Target sequence, a DUF4313 domain-containing protein from Ruminococcus gnavus: MTNRRILDYNWEYGTEKIMIHVGKYESGGLYIGMLCEIDGNLEFFSDLTKNIPGYELAYNEAYITYDFRKSNLAFIERYKLGVLKPAYARSGFCTYPMVAFDLKRLAELDPEGTKQFAQQVGIELG

Starting binder, a 122-residue nanobody: QVQLQESGGGLVQAGGSLRLSCAASGNTSGIGQMGWYRQAPGKEREFVAGINRTGITFYADSVKGRFTISRDNAKNTVYLQMNSLKPEDTAVYYCAVFAFENENGFIRKDYWGQGTQVTVSS

This is the structural model for those sequences.
Amino acid sequence: MTNRRILDYNWEYGTEKIMIHVGKYESGGLYIGMLCEIDGNLEFFSDLTKNIPGYELAYNEAYITYDFRKSNLAFIERYKLGVLKPAYARSGFCTYPMVAFDLKRLAELDPEGTKQFAQQVGIELG
Amino acid sequence: QVQLQESGGGLVQAGGSLRLSCAASGNTSGIGQMGWYRQAPGKEREFVAGINRTGITFYADSVKGRFTISRDNAKNTVYLQMNSLKPEDTAVYYCAVFAFENENGFIRKDYWGQGTQVTVSS
């Protein structure tokens, strides 16, 4: 069994049971995605964040993917994952909002992934 | 490493149909999502459609109802059925694979195909 908490994700197709997955993009930035359990296995459900090159980000900052953006922002607010910043990135025809994530809160939801991320960026979780 | 091979592009008249295929090979165990992006000349690459391992599908608003994505997990192959094609669908279509690598899938990594040209004439 995973140590991740099960959360409700509400989107246009209803409500899904998901778990937060905290990782890192190959380029080095914070990755947050969502997993679901299918027949006892963890499977990828959807990304929460989006990797957009060319923008400087603090260790806890990430852009939110355009797909299902309204649902993703509502989810972030509901579970207090972070704070919406007045900054954004542009890529193609889309504008991506930035969130400053709360790593201590993420550690409550995905303890192992968040611990690994904090260790790699040199942050103590207190 | 993951390698991607697209096929199925070509020239078609408006209103017509095409079916794109993309086969993934190499180390495919960490693949979470497969999908299609497109890039028209002078424009940035944009999302078209994606499908995860469980069969959940995602579509750009501009293609909903006209395009259908599907996946054969045994063959690690994704398909894009494109119907009711419009001249504005003209672009190079890229297969994309979003994978999770390293212990516990900690590293999120993207792989891209070489692209296949789709041209829709009026």
């Amino acid at each position: 069994m995973t140590n991740r908490r099960i959360l409700d994700y509400n989107w246009e197709y209803g409500t899904e049971k998901i778990m937060i997955h905290v990782g890192k993009y190959e380029s080095g930035g914070l990755y947050i995605g969502m997993l679901c359990e299918i027949d006892g296995n963890l499977e990828f459900f959807s990304d929460l964040t989006k990797n957009i090159p060319g923008y400087e980000l603090a260790y806890n900052e990430a852009y939110i993917t355009y797909d299902f953006r309204k649902s993703n922002l509502a989810f972030i607010e509901r579970y207090k994952l972070g704070v919406l910043k007045p900054a954004y990135a542009r890529s193609g025809f889309c504008t991506y909002p930035m969130v400053a994530f709360d790593l201590k809160r993420l550690a409550e939801l995905d303890p192992e992934g968040t611990k690994q991320f904090a260790q790699q960026v040199g942050i103590e979780l207190g | 490493q993951v390698q991607l091979q697209e096929s199925g592009g070509g020239l078609v008249q408006a209103g017509g149909s095409l079916r794109l295929s993309c086969a993934a090979s190499g180390n495919t165990s960490g693949i979470g999502q497969m999908g299609w992006y497109r890039q028209a000349p002078g424009k940035e690459r944009e999302f078209v459609a994606g499908i995860n391992r469980t069969g959940i599908t995602f579509y750009a608003d501009s293609v909903k109802g006209r395009f259908t994505i599907s996946r054969d997990n045994a063959k690690n192959t994704v398909y894009l059925q494109m119907n009711s094609l419009k001249p504005e669908d003209t672009a190079v279509y890229y297969c994309a694979v979003f994978a999770f690598e390293n212990e516990n899938g900690f590293i999120r990594k993207d792989y891209w195909g070489q692209g296949t040209q789709v041209t829709v004439s009026s």

The site centres on the target's strands, with loops and a helix at the edges. In the starting design, CDR3 lays Phe100 against target His21, Tyr31 and Phe44, and fits Phe106 between a strand and the helix. Binder Arg108 and Lys109 form salt bridges with target Asp47 and Glu26 respectively, while CDR1 and CDR2 gather around target Phe44 and Phe45.

Numbering runs sequentially along each chain and follows no antibody scheme. All structures and binding effects here are predicted by computation, and none is measured in a laboratory.

Problem 1. Binder Gln33 in CDR1 rests on target Phe44, and binder Phe100 meets target His21, Tyr31 and Phe44. What does Gln33Leu/Phe100Ile do?

Solution. The mutant ranks far lower than the starting design and has no reliable placement on the target. Isoleucine may be a poor substitute for a flat ring among aromatic neighbours, although either edit could be responsible.

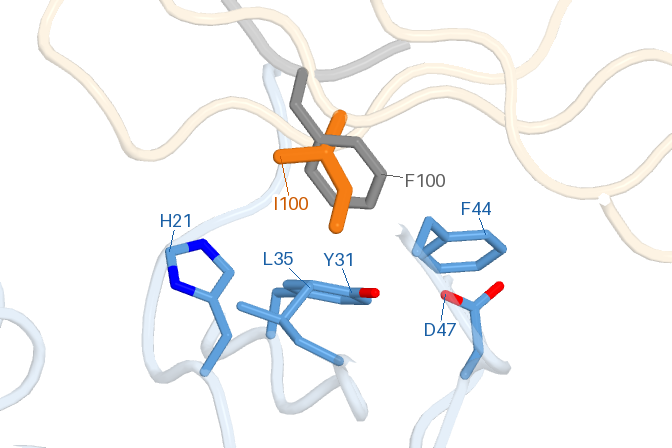
Phe100Ile near target His21, Tyr31 and Phe44, with the old side chain gray, the new one orange and target residues blue. The close-ups each come from a single predicted structure, whose polar contacts are dashed; the text follows the consensus of the predictions, so the two can differ.

Problem 2. In CDR3, Glu101 makes no lasting target contact. Phe106 lies against target Gly23, Lys24, Gln116, Phe117 and Gln120, and its backbone hydrogen-bonds to that of Lys24. How does Glu101Asp/Phe106Tyr fare?

Solution. It is expected to be a much weaker binder, and its position on the target is uncertain. Tyrosine adds a hydroxyl that needs room and a polar partner, which the space between strand and helix may not offer.

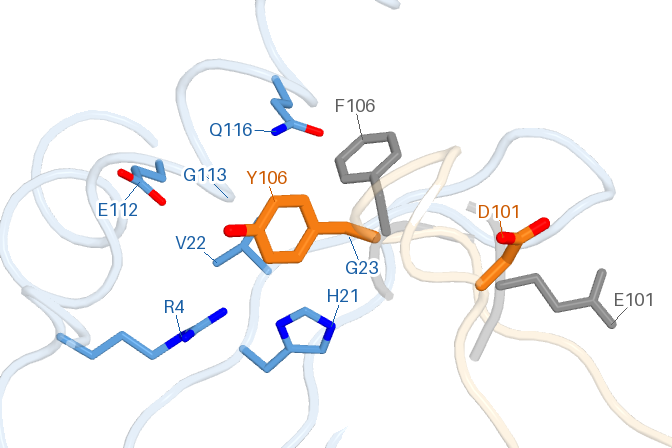
Phe106Tyr and Glu101Asp, with target His21, Gly23 and Gln116.

Problem 3. Thr54 in CDR2 contacts target Ile38 and Glu43. Binder Gln33 sits on target Phe44, and binder Phe106 spans strand and helix. Where does Gln33Leu/Thr54Gly/Phe106Tyr rank?

Solution. It ranks lower than the start. Leu33 still meets target Phe44, while Gly54 only grazes target Ile38. Tyr106 keeps the backbone bond but packs against target Gln116 alone, suggesting that the ring sits less snugly. Binder Glu44 and Asn52 also lose their respective hydrogen bonds to the backbone of target Gly92 and Phe45.

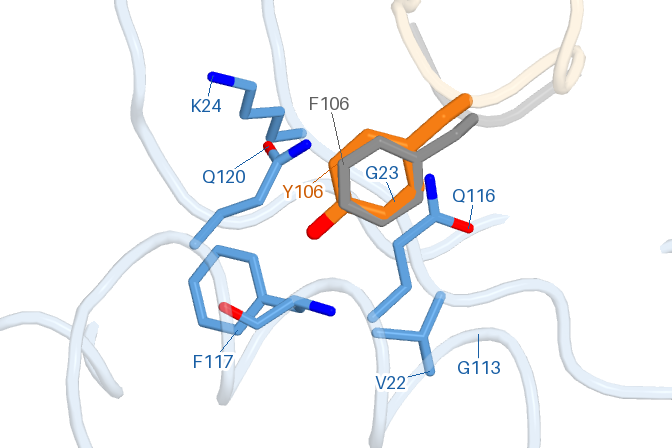
Phe106Tyr beside target Gly23, Lys24, Gln116 and Phe117.

Problem 4. Ile107 in CDR3 leans on target Lys24 and Glu26. What if it changes along with the same CDR1 and CDR2 contacts, in Gln33Leu/Thr54Gly/Ile107Thr?

Solution. This mutant is expected to be a stronger binder and becomes the current lead, carrying all three edits forward. Leu33 lies on target Phe44, Gly54 brushes target Ile38 and Glu43, and Thr107 contacts target Glu26. Binder Ile56 gains target Ile38, though some framework contacts and binder Asn52's bond to target Phe45 disappear.

Leucine plausibly suits the aromatic surface, and threonine its charged neighbours, but no edit is isolated. Because the first two also appear in the previous mutant, the difference lies in keeping Phe106, adding Thr107, or both.

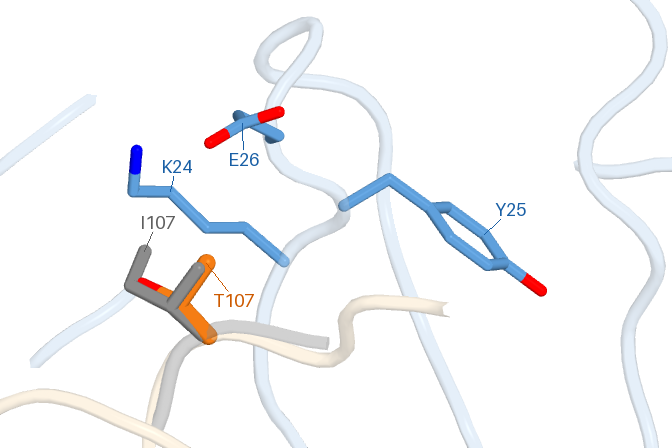
Ile107Thr beside target Lys24, Tyr25 and Glu26.

Problem 5. Asn52 in CDR2 hydrogen-bonds to the backbone of target Phe44. In CDR3, Phe100 occupies the aromatic patch formed by target His21, Tyr31 and Phe44, and Gly105 bonds through its backbone to that histidine. What follows from Asn52Ser/Phe100Arg/Gly105Asn?

Solution. It ranks far below the current lead, with no dependable bound arrangement. Serine may be too short for the bond, arginine puts charge on a largely nonpolar patch, and asparagine may restrict the loop.

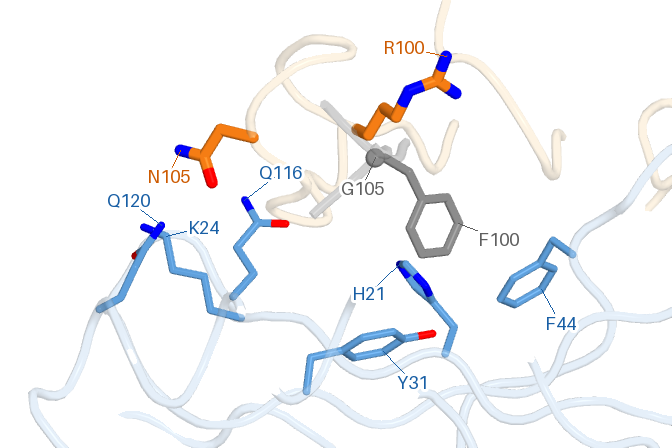
Phe100Arg and Gly105Asn, overlaid on the earlier design's pose near target His21, Tyr31 and Phe44.

Problem 6. Gly32 in CDR1 skims target Phe44, Phe58 in CDR2 skims target Phe45, and binder Phe106 contacts target Gly23, Lys24, Gln116 and Phe117. How does Gly32Asn/Phe58Leu/Phe106Tyr compare?

Solution. A much weaker binder is expected. The complex is too uncertain to read contacts from. Phe106Tyr alters the most extensive of these contacts, making it a reasonable suspect.

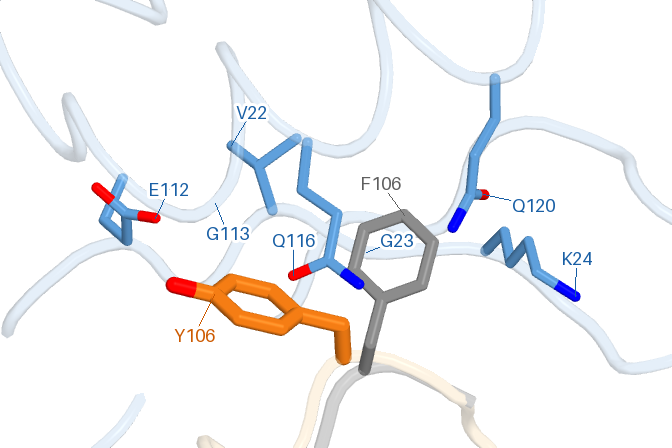
Phe106Tyr with target Gly23, Lys24, Gln116 and Gln120.

Problem 7. Gly32Asn/Phe106Tyr changes the same light touch on target Phe44 and the same ring between strand and helix, but keeps binder Phe58. What happens?

Solution. This also ranks far lower and finds no convincing placement. Phe58Leu is therefore unnecessary for the drop, which could reflect crowding by Asn32, the Tyr106 hydroxyl, or both.

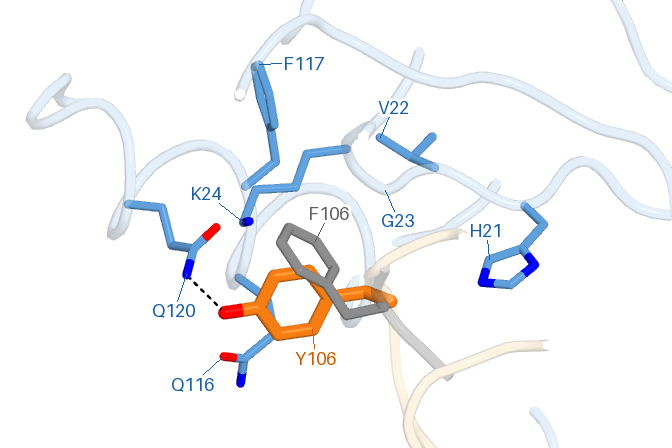
Phe106Tyr among target Gly23, Lys24, Phe117 and Gln120.

Problem 8. Binder Gly32 and Phe100 both border target Phe44, while binder Phe106 reaches the helix. What is predicted for Gly32Asn/Phe100Ile/Phe106Tyr?

Solution. The mutant is expected to bind much more weakly than the current lead, and its docking is unresolved. The other two edits already fare badly together, so this says little about Ile100 itself.

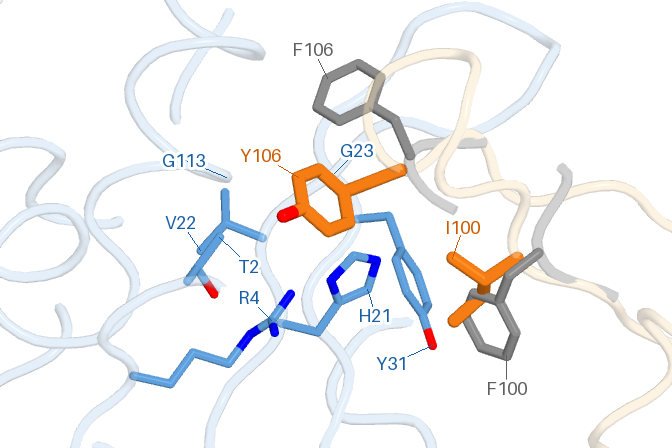
Phe106Tyr and Phe100Ile near target His21, Gly23 and Tyr31.

Problem 9. Binder Phe100 covers the aromatic patch, and binder Thr107 touches target Glu26. How does Phe100Met/Thr107His do?

Solution. It ranks far lower, without a trustworthy bound structure, even though Phe106 is intact. Methionine is hydrophobic but flexible, so position 100 may need a ring's shape. The bulkier His107 could also contribute.

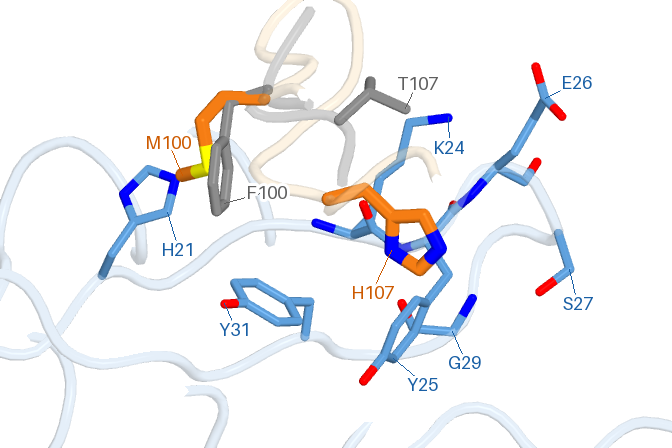
Phe100Met and Thr107His, overlaid on the earlier design's pose near target His21, Glu26 and Tyr31.

Problem 10. Binder Leu33 rests on target Phe44, and binder Phe106 on target Gly23, Lys24, Gln116 and Phe117. What comes of Leu33Ile/Phe106Tyr?

Solution. Predicted binding is much weaker, and no clear docking emerges. Isoleucine branches closer to the backbone and may fit differently, but the recurring tyrosine seems the likelier cause.

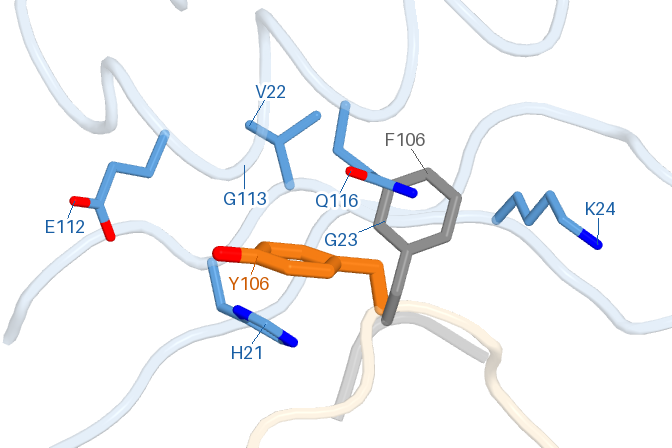
Phe106Tyr near target Val22, Gly23, Lys24 and Gln116.

Problem 11. Phe100Ile/Phe106Tyr changes only the CDR3 rings that contact the aromatic patch and the space beside the helix. Where does it land?

Solution. It ranks far below the current lead, with no settled position on the target. These two edits suffice for the loss, supporting the idea that one or both rings anchor the loop.

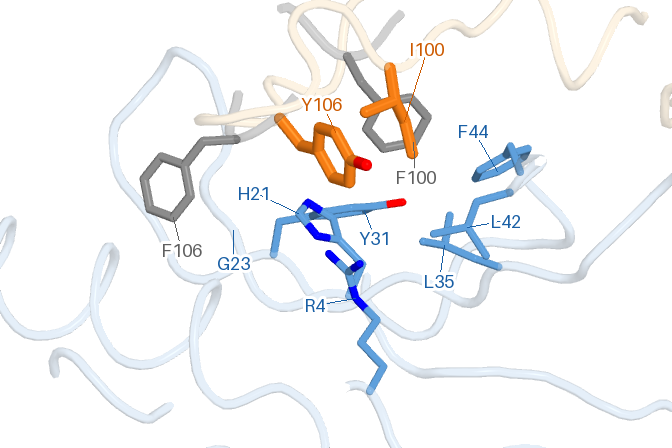
Phe106Tyr and Phe100Ile with target His21, Gly23, Tyr31 and Phe44.

Problem 12. Ile56 in CDR2 contacts target Ile38, binder Gly32 grazes target Phe44, and binder Phe100 sits on the aromatic patch. What does Gly32Asn/Ile56Leu/Phe100Ile give?

Solution. It is expected to be a far weaker binder, and its contacts cannot be assigned reliably. The result fits a need for Phe100, though the accompanying edits prevent a firm attribution.

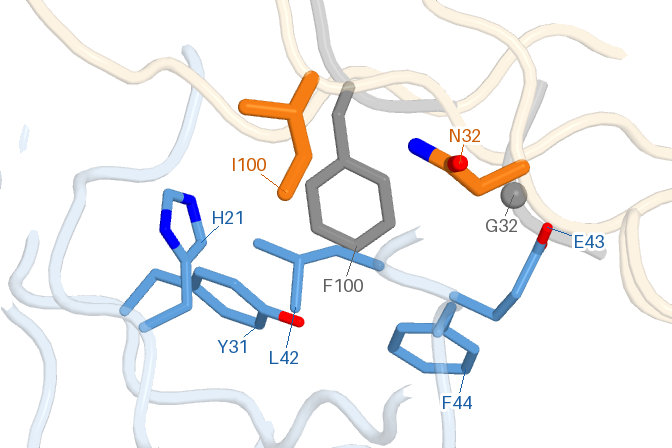
Phe100Ile and Gly32Asn near target His21, Tyr31 and Phe44.

Problem 13. Arg53 in CDR2 now only brushes target Glu43. Binder Gly105 bonds through its backbone to target His21, and binder Thr107 meets target Glu26. How does Arg53His/Gly105Gln/Thr107Tyr fare?

Solution. This mutant ranks far lower. Yet His53 packs against target Glu43, Gln105 keeps the backbone bond, and Tyr107 reaches target Lys24 and Gln120, hydrogen-bonding to the latter. Among other shifts, binder Ile56 moves from target Ile38 to Phe45, and binder Phe98 loses target Phe44. These mixed gains and losses do not explain so large a drop.

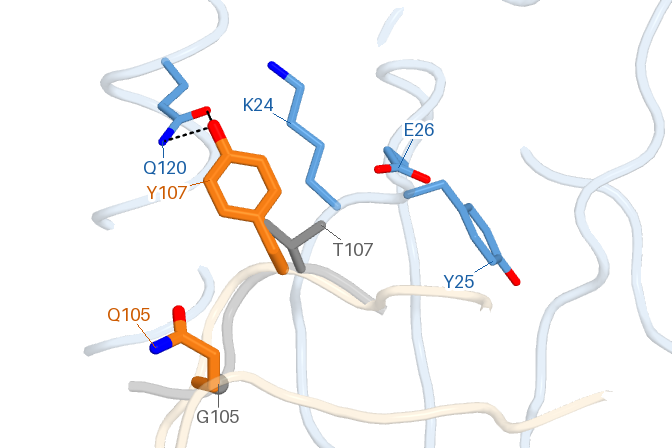
Thr107Tyr and Gly105Gln with target Lys24, Glu26 and Gln120.

Problem 14. Binder Ile56 lies against target Ile38, and Phe98 in CDR3 against target Phe44. What is the effect of Ile56Leu/Phe98Leu?

Solution. The mutant ranks higher, and both edits pass into the current lead. Leu56 contacts target Phe45 in place of Ile38, while Leu98 maintains the contact with target Phe44. Leucine keeps both positions hydrophobic and may fit these adjacent rings better, although neither edit can be credited alone. The result also makes Ile56Leu a less likely cause of the loss in Problem 12.

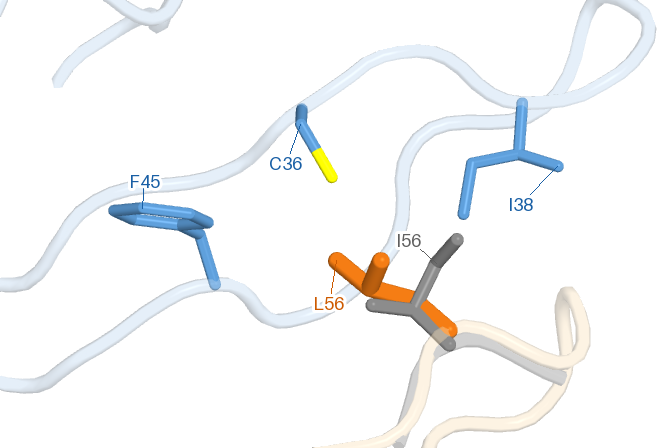
Ile56Leu beside target Cys36, Ile38 and Phe45.

Problem 15. Thr57 in CDR2 has no persistent target contact, while binder Phe106 now touches target Gly23, Lys24, Gln116, Phe117 and Gln120. How does Thr57Ala/Phe106Tyr compare with the current lead?

Solution. It is expected to be a much weaker binder, with no well-defined complex. Since Thr57 contributes little directly, suspicion again falls on tyrosine, though alanine could alter the shape of CDR2.

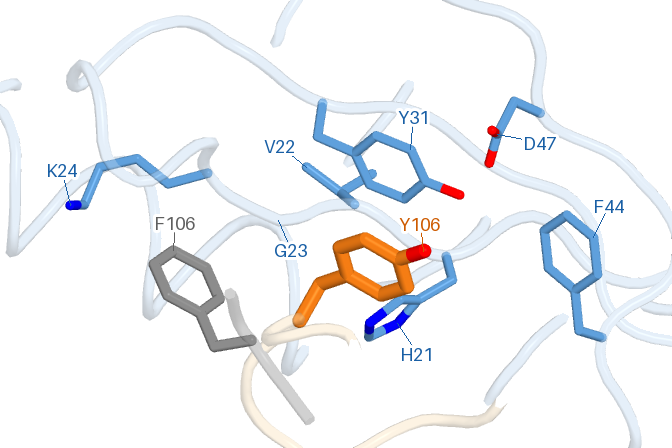
Phe106Tyr with target His21, Val22, Gly23 and Lys24.

Problem 16. Binder Phe100 still covers target His21, Tyr31 and Phe44, and binder Phe106 still bridges strand and helix. What does Phe100Ile/Phe106Tyr do with Leu56 and Leu98 present?

Solution. Again it ranks far lower, but here the contacts can be read. Ile100 retains target His21 and Tyr31 and loses Phe44. Tyr106 keeps its backbone bond to target Lys24 but trades its former packing for target His21. Binder Gly105 loses its bond to that histidine, while binder Asn104, Gly105 and Thr107 gain bonds to target Gln120, Gln116 and Lys24 respectively. Those hydrogen bonds apparently cannot make up for the lost ring packing.

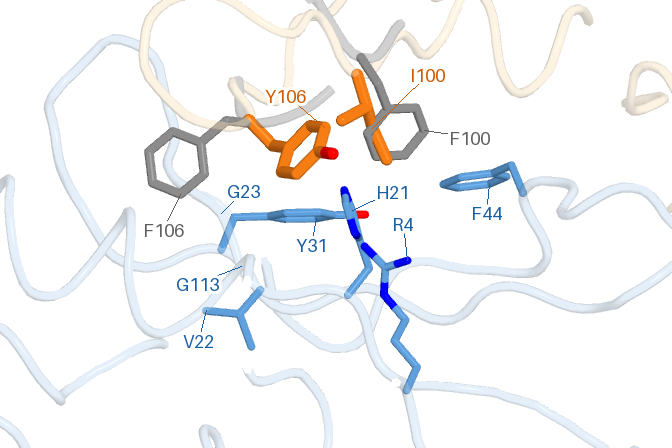
Phe106Tyr and Phe100Ile among target His21, Gly23, Tyr31 and Phe44.

Problem 17. Binder Leu56 rests on target Phe45, binder Phe106 lies between strand and helix, and binder Thr107 lightly touches target Lys24, Tyr25 and Glu26. What about Leu56Gln/Phe106Tyr/Thr107Val?

Solution. A far weaker binder is expected, and its placement is unreliable. Glutamine puts a polar group at a hydrophobic contact, which may add to the tyrosine's apparent cost. Valine's role cannot be separated out.

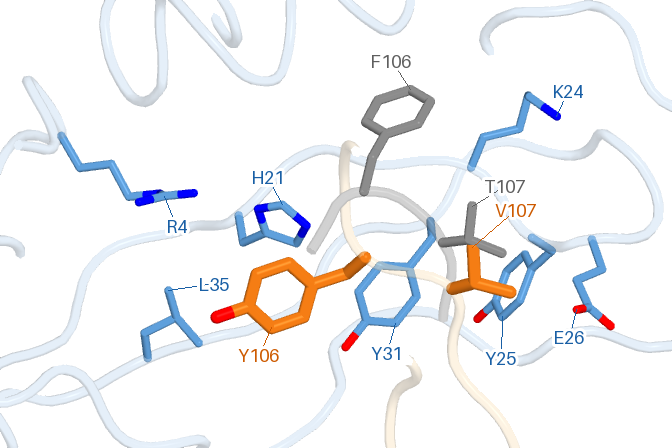
Phe106Tyr and Thr107Val near target Lys24, Tyr25 and Glu26.

Problem 18. Binder Arg53 grazes target Glu43, binder Phe58 packs against target Phe45, and binder Thr107 skims target Lys24 through Glu26. Where does Arg53Pro/Phe58Gln/Thr107Phe rank?

Solution. It ranks lower than the current lead. Pro53 remains in light contact with target Glu43, to which binder Gly54 gains a backbone hydrogen bond. Gln58 bonds to the backbone of target Phe45, and Phe107 leans on target Lys24. Losing the ring at position 58 may outweigh these gains, but the contacts do not settle the cause.

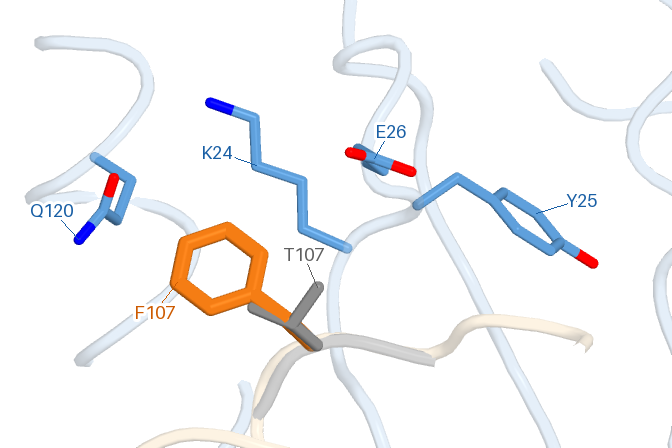
Thr107Phe beside target Lys24, Tyr25, Glu26 and Gln120.

The best design overall is the mutant from Problem 14, which carries Gln33Leu/Thr54Gly/Ile56Leu/Phe98Leu/Ile107Thr. It ranks far higher than the start, and its interface is predicted with confidence.

Final sequence: QVQLQESGGGLVQAGGSLRLSCAASGNTSGIGLMGWYRQAPGKEREFVAGINRGGLTFYADSVKGRFTISRDNAKNTVYLQMNSLKPEDTAVYYCAVLAFENENGFTRKDYWGQGTQVTVSS

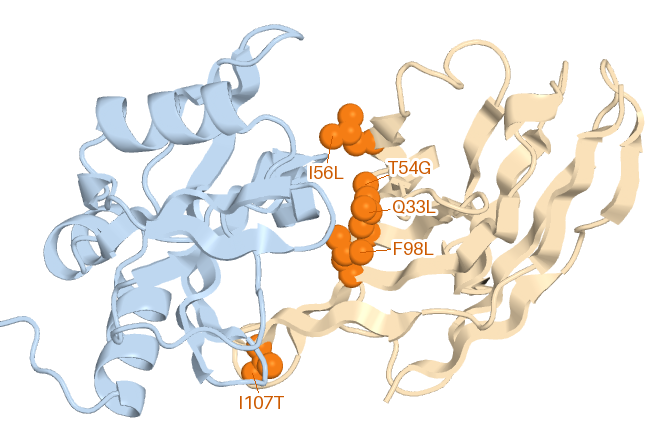
The whole final complex, with the target pale blue, the binder pale orange and the side chains that differ from the start as orange spheres.

The predictions favor a binder built around two CDR3 phenylalanines: Phe100 on target His21, Tyr31 and Phe44, and Phe106 between the target's Gly23 and Lys24 and its helix. Around target Phe44 and Phe45 they favor hydrophobic side chains, with binder Leu33 and Leu98 on the first ring and Leu56 and Phe58 on the second. Small residues, Gly54 and Thr107, accompany the improvement, although their separate contributions are unknown.

Polar contacts complete the modelled interface. Binder Asn52 bonds to the backbone of target Phe44, and the CDR3 backbone bonds to target His21 and Lys24. Binder Arg108 lies on target Tyr25 and Tyr31 and pairs with Asp47, while binder Lys109 pairs with target Glu26. In the framework, Glu44 bonds to the backbone of target Phe93, and Asp61 to target Tyr13. These charged binder residues are never edited, so their value is inferred from contacts alone.

The predictions chiefly disfavor tyrosine at binder position 106 and isoleucine, methionine or arginine at 100. Every mutant carrying one of these ranks lower, as does every mutant with a ring at 107, though always alongside other edits. On this target, the favored approach is to preserve the CDR3 ring packing and adjust the hydrophobic fit nearby, without counting on extra hydrogen bonds to replace either.